# Mutations at the interface of a minibinder with Collinsella HPr

The binder covers a largely nonpolar helical patch, edged by charged residues, on an HPr family phosphocarrier protein from Collinsella. Complex structures and effects on binding are all computed, not measured.

Target: MIEFSHVISDAEGLHARPVALVASAVHPWESSVTVTCRGASTSARDLMGLMGLCARRGDELAVRVEGPDEEACAAALREVFTF

Starting 94-residue minibinder: SMILIKEAKRYKRRIRRVLAVPASSVSEEDIKDLIRDSEEHMKKMIMQLKALKAAGKPSNAGVIAEIEKQGYELFDLMQKLDDKRDEAKAAAAN

Computed backbone of the complex, before any changes:
Amino acid sequence: MIEFSHVISDAEGLHARPVALVASAVHPWESSVTVTCRGASTSARDLMGLMGLCARRGDELAVRVEGPDEEACAAALREVFTF
Amino acid sequence: SMILIKEAKRYKRRIRRVLAVPASSVSEEDIKDLIRDSEEHMKKMIMQLKALKAAGKPSNAGVIAEIEKQGYELFDLMQKLDDKRDEAKAAAAN
């Protein structure tokens, strides 16, 4: 199990583009990926769920990666959490 | 729910029209406005979806499925609209 966090700096928050980047990054992996913001959680594979977090600039996203390929998955995810 | 679905279809049509023309023929600001309005509508759809799922009524399965379908289709077009905004910005720079 690997966890990391990211504070959103993008003025538009977790909008469609970063949501798509996250879901694409998760797509090839088998690990469970959970994103939590302000106590609400969703799968990173759930595009509607990610949009529904309504995360804004300054919000902290907690990312939990758990599975057989969690190390490679988490490494790939860290690269797209730049918004 | 019928209003939310109708408006999602209207946003999809507007985005498709923008995507169908050269980036040099649309203003970056008009694209930004469409992105913002589409995102606001998407959030309304997600809130309604959450409420319908929380109610847990089997009779809502059809409207839930339709909101999800419209949401994923709108989301896909919104990604393309982000790309279009970047193209329009590049075209205006020189």

The target's patch comprises A16, V19, A20, L47, M48, M51 and G52, with R17 and the loop residues E12 and C54 at its margins. The binder meets it with its second and third helices. All mutations are in the binder. Each mutant is compared with its parent, the best design so far, and replaces it only if it improves on it.

## Y72W/D86H

Predicted binding to the target, given Y72W/D86H, drops. In the parent's third helix, Y72 rests against target L47 and M48, and D86 forms a salt bridge with target R17. The mutant cannot be placed reliably, and either the larger ring or the lost charge could be responsible.

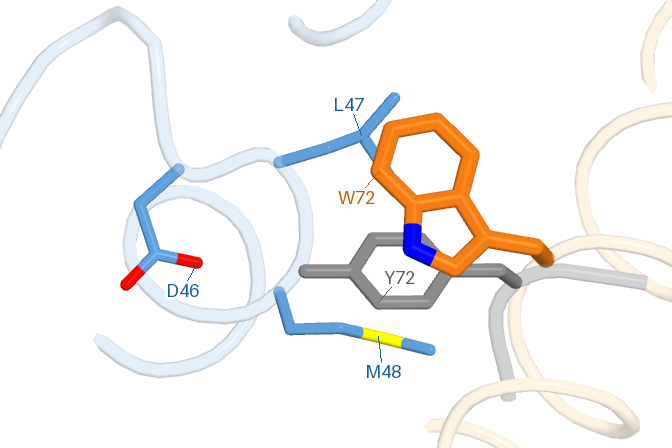
Y72W beside target D46, L47 and M48, with the old side chain gray, the new one orange and target residues blue. Each close-up shows one of several predicted models, with close polar atoms joined by dashes; a bond that most other predictions lack is treated as absent in the text.

## G71D/F75L/M78L/R85K

The computed outcome of G71D/F75L/M78L/R85K is a less stable complex. Leucine at 75 keeps the phenylalanine's contacts with target A16, V19, A20 and L47 but misses M51. Binder L78 gains packing on target A16, whereas K85 loses the salt bridge to target E12. Binder D71 brings a charge near nonpolar target L47 and M48, which may add to the cost.

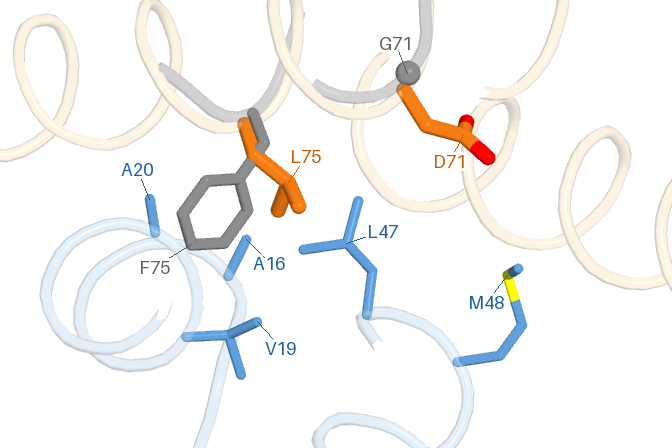
F75L and G71D with target A16, V19, A20, L47 and M48, the old binder superimposed on the new pose.

## I46V/K50E/F75H/D82N

In this model, I46V/K50E/F75H/D82N appears to leave the binder far worse at binding, with no dependable pose. The mutations shorten I46, which covers target M48, M51 and G52, reverse a peripheral charge at 50, and neutralize D82 beside target R17. Polar histidine probably also suits the hydrophobic site of F75 poorly.

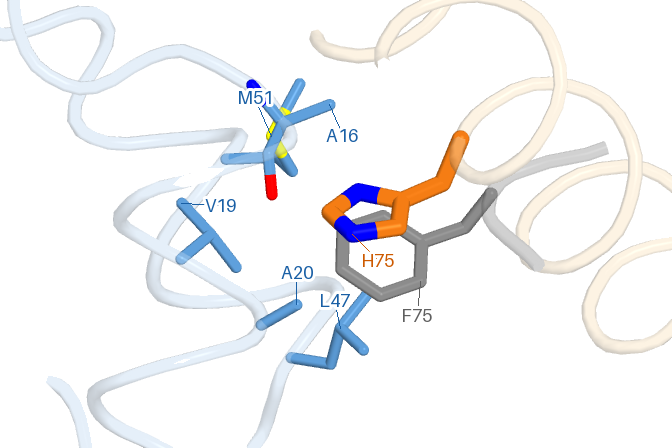
F75H with target A16, V19, A20, L47 and M51.

## F75S/D86E

With F75S/D86E, predicted binding falls sharply, and the binder's placement becomes uncertain. Glutamate preserves the charge that D86 presents to target R17, while serine removes the ring spanning the nonpolar patch. F75S is the likelier cause, although it is not tested alone.

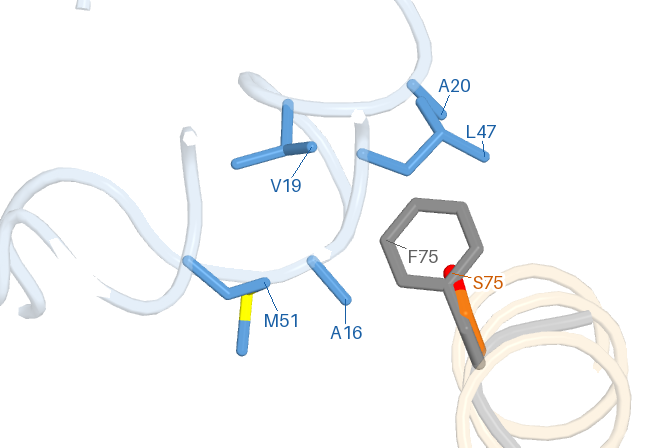
F75S, superimposed on the parent's pose, with target A16, V19, A20, L47 and M51.

## R85H

R85H leaves the modelled stability of the complex about unchanged, and the parent stays. Binder R85 pairs with target E12 but also lies near the like-charged target R17, whereas H85 makes no consistent contact. The lost attraction and relieved repulsion may cancel, or both may be weak.

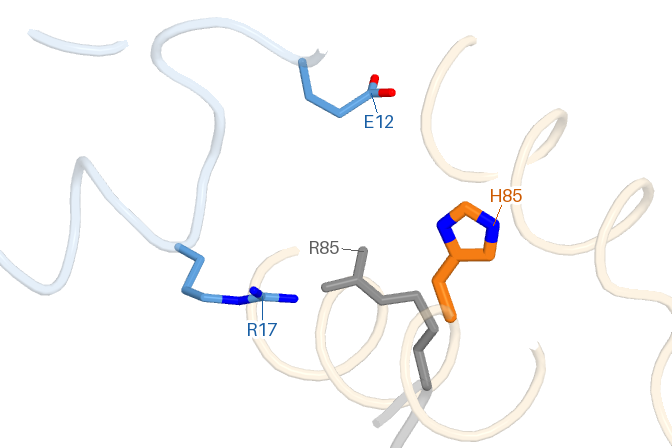
R85H with target E12 and R17.

## F75W

F75W appears, in the model, to make the binder worse at engaging the target, and no reliable pose emerges. This single mutation shows that aromatic character is insufficient at 75. The larger indole probably fits poorly where phenylalanine lies among target A16, V19, A20, L47 and M51.

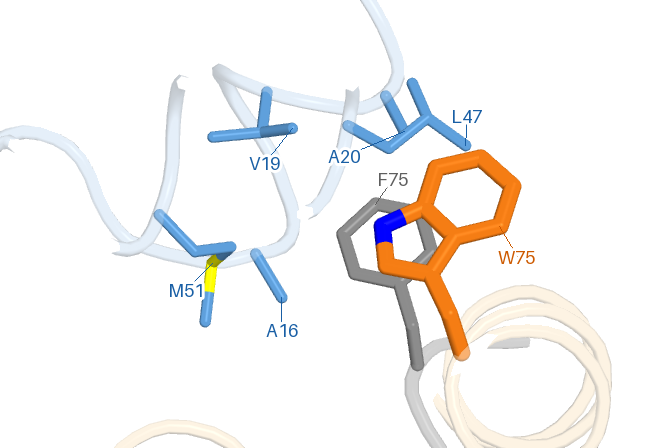
F75W with target A16, V19, A20, L47 and M51.

## E39V/M42A/A65E/D82K

Computed binding, given E39V/M42A/A65E/D82K, drops steeply, and the pose is unresolved. In the parent, E39 and M42 only graze the target and A65 has no lasting contact, but D82 hydrogen-bonds with target R17. Placing lysine beside that arginine is the most plausible liability.

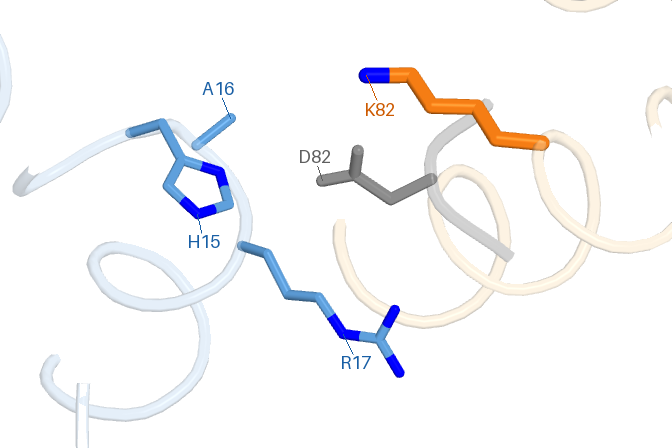
D82K with target H15, A16 and R17.

## I46L/F75Y/M78E/D86F

I46L/F75Y/M78E/D86F is predicted to destabilize the complex greatly, leaving no trustworthy pose. Binder Y75 and E78 add a hydroxyl and a charge near the nonpolar surface around target A16. L46 reshapes the side chain over target M48, and F86 cannot form a salt bridge with target R17. These effects cannot be separated.

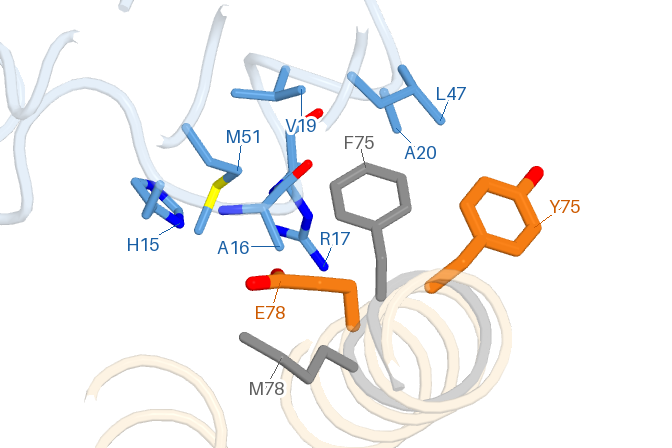
F75Y and M78E, superimposed on the parent's pose, with target H15, A16, R17, V19, A20, L47 and M51.

## Y72H/F75E/D82G/R85K

In the model, Y72H/F75E/D82G/R85K yields a far poorer binder without a well-defined pose. Both aromatic residues that cover target L47 become more polar, and burying glutamate at 75 is likely to be costly. Glycine at 82 also removes a side chain facing target R17 and may weaken the helix.

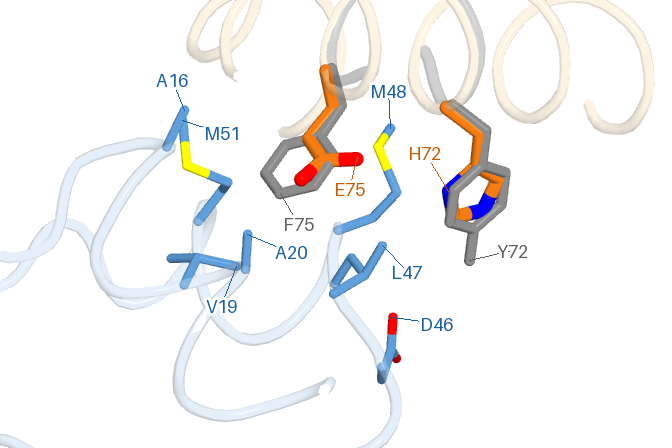
F75E and Y72H, superimposed on the parent's pose, with target A16, V19, A20, D46, L47, M48 and M51.

## I46Y/Y72W/R85Y/D86N

Binding is expected to drop sharply with I46Y/Y72W/R85Y/D86N, which cannot be positioned with confidence. Binder residues 46 and 72 both contact target M48, so enlarging them together may crowd it. The other mutations remove the charges that pair with target E12 and R17.

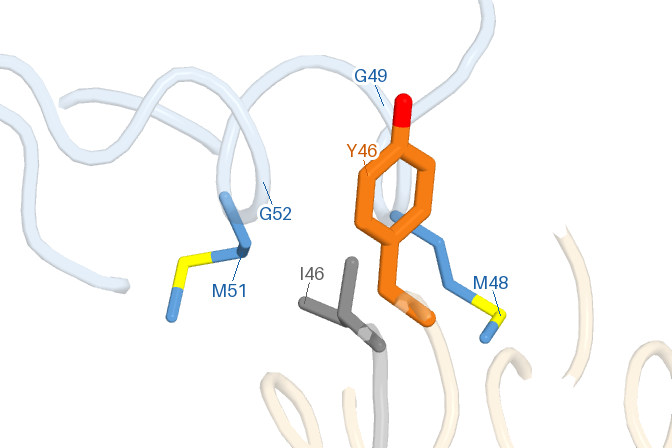
I46Y with target M48, G49, M51 and G52.

## Q79N

The predicted outcome of Q79N is a more stable complex, and this mutant becomes the parent. The shorter amide packs against target A16 instead of A20. Binder E39 gains contact with target M51, and D82 trades its hydrogen bond to the backbone of target R17 for a salt bridge with that residue. Asparagine may let the helices seat more favorably.

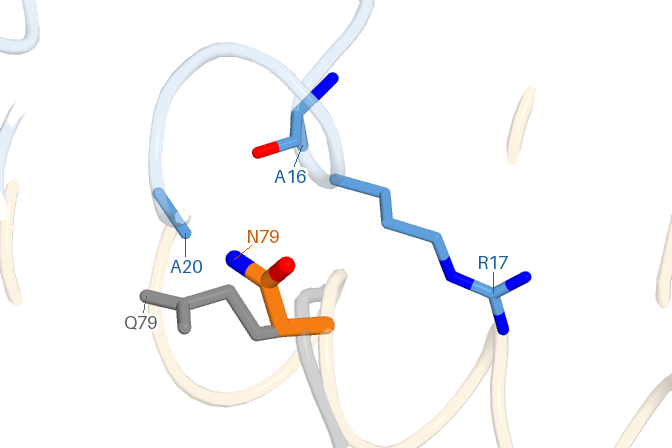
Q79N with target A16, R17 and A20.

## N79S

In this model, N79S leaves the binder much worse at binding. Serine only brushes target A16. Binder E39 also loses its packing on target H15 and M51, and R85 its salt bridge to target E12. Shortening alone therefore does not explain the preceding gain, and position 79 seems to need enough bulk to reach the surface.

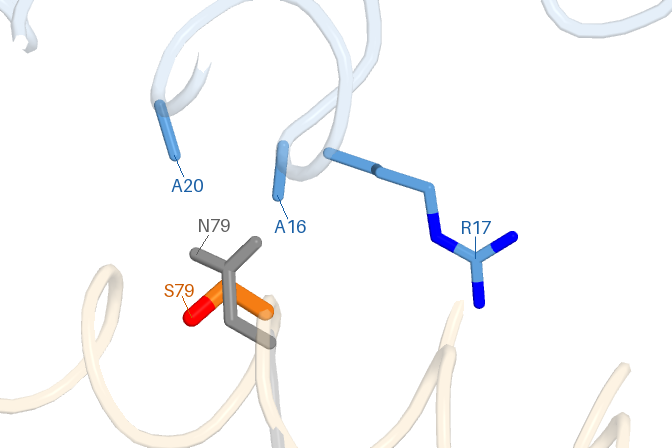
N79S with target A16, R17 and A20.

## K43R/G71W

Predicted binding, given K43R/G71W, rises greatly, and both mutations are carried forward. In the second helix, R43 extends the lysine's contact with target C54 to M51. In the third, W71 covers target L47, M48 and M51, where glycine only approaches M48. Binder M42 also gains target M51, while F75 loses it and D86 loses its salt bridge to target R17. Added nonpolar burial plausibly outweighs these losses, though neither mutation is isolated.

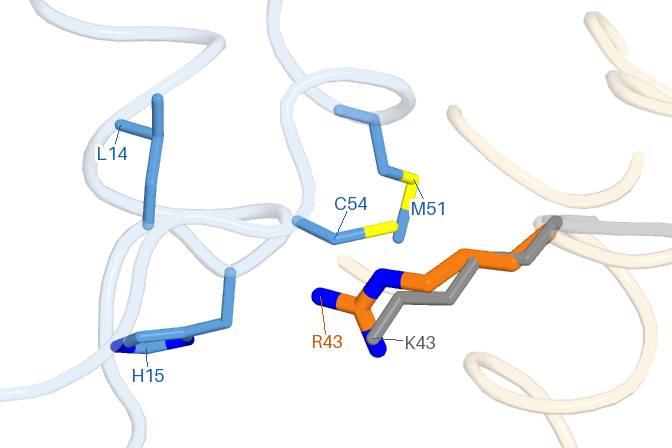
K43R with target L14, H15, M51 and C54.

## R43V/W71L

R43V/W71L strongly destabilizes the computed complex. Binder V43 retains only target C54, and L71 only target M48, so both lose M51. Despite some new packing elsewhere, binder L49 and E68 separate from target M48, and E39 loses a hydrogen bond to the backbone of target A16. The smaller pair apparently underfills the interface.

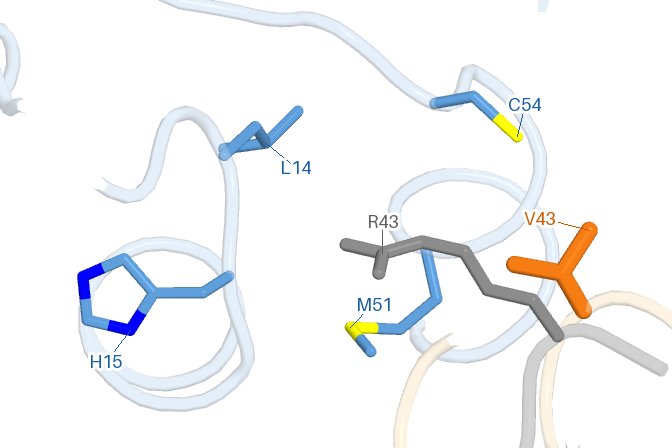
R43V with target L14, H15, M51 and C54.

## E39N/I46V/Q48R/M78A

E39N/I46V/Q48R/M78A appears to improve binding in the model, and the mutant becomes the parent. Binder N39 keeps target H15 and the hydrogen bond to the A16 backbone but releases M51. V46 retains the isoleucine's contacts, while binder R48 and A78 contribute little directly. Binder R36 now touches target E12, and R43 gains hydrogen bonds to the backbone of target E12 and L14. Closer engagement of this loop may explain the gain, which cannot be assigned to one mutation.

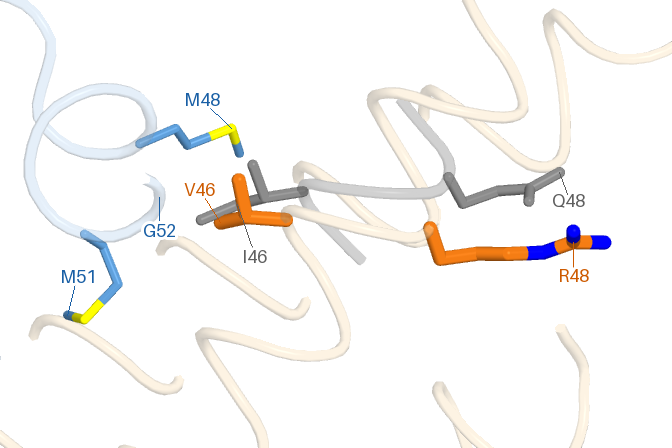
I46V and Q48R with target M48, M51 and G52.

## R43I/Y72F/F75V/N79W

With R43I/Y72F/F75V/N79W, predicted binding stays roughly level, and the parent is retained. Binder I43 keeps target M51 and C54 and gives up the loop hydrogen bonds, but also avoids the like charge of target R56. F72 loses target L47, and V75 barely reaches the patch. Binder W79, however, spreads over target A16, R17 and A20. Together with W71, it may supply the coverage that F75 otherwise provides.

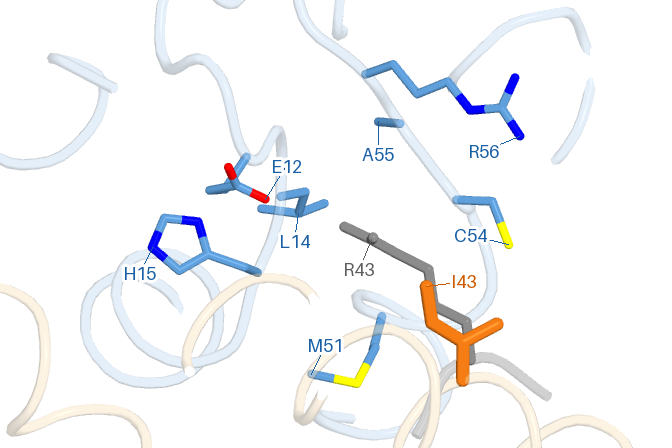
R43I with target E12, L14, H15, M51, C54, A55 and R56.

## R43V/W71L/F75D/D82L

The modelled outcome of R43V/W71L/F75D/D82L is a far less stable complex with no reliable pose. It repeats the unfavorable V43/L71 pair, directs a charge from position 75 toward the nonpolar patch, and removes the D82 side chain that hydrogen-bonds with target H15. All of these may contribute.

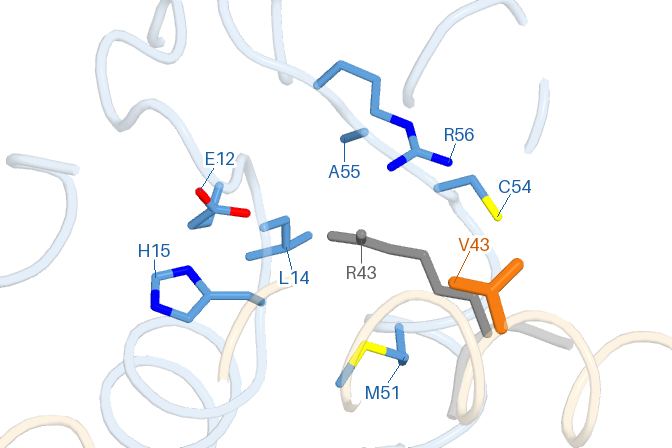
R43V, superimposed on the parent's pose, with target E12, L14, H15, M51, C54, A55 and R56.

## Final design and target preferences

The best design carries E39N/K43R/I46V/Q48R/G71W/M78A/Q79N. It has a confidently modelled interface and is predicted to bind far better than the starting design.

Final sequence: SMILIKEAKRYKRRIRRVLAVPASSVSEEDIKDLIRDSNEHMRKMVMRLKALKAAGKPSNAGVIAEIEKQWYELFDLANKLDDKRDEAKAAAAN

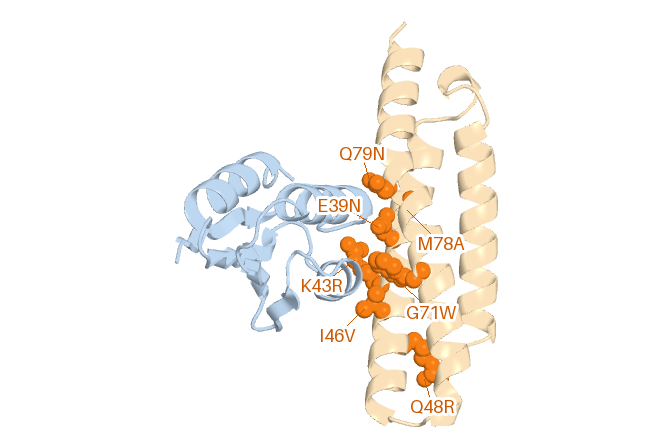
The final complex, with the target pale blue, the binder pale orange and side chains that differ from the start as orange spheres.

The predictions favor broad hydrophobic coverage of the target's helical patch. Binder W71 and Y72 cover target L47 and M48, and F75 spans target A16, V19, A20, L47 and M51. From the second helix, a compact aliphatic residue at 46, supported by M42, M47 and L49, covers target M48, M51 and G52. Phenylalanine is preferred to tryptophan at 75, and a smaller residue is tolerated there only in a mutant that also carries W71 and W79.

At the margins, the predictions favor polar partners. Binder N39 and R43 hydrogen-bond to the target backbone at A16, E12 and L14, and binder E40 pairs with target R56. Binder N79, D82 and D83 surround target R17, with asparagine preferred to glutamine or serine at 79. The starting salt bridges from binder positions 85 and 86 appear dispensable.

The changes to avoid are polar or charged residues at 75, serine at 79, shrinking 43 and 71 together, and replacing D82. Apart from serine at 79, these come from combined mutations, so their individual predicted costs remain uncertain.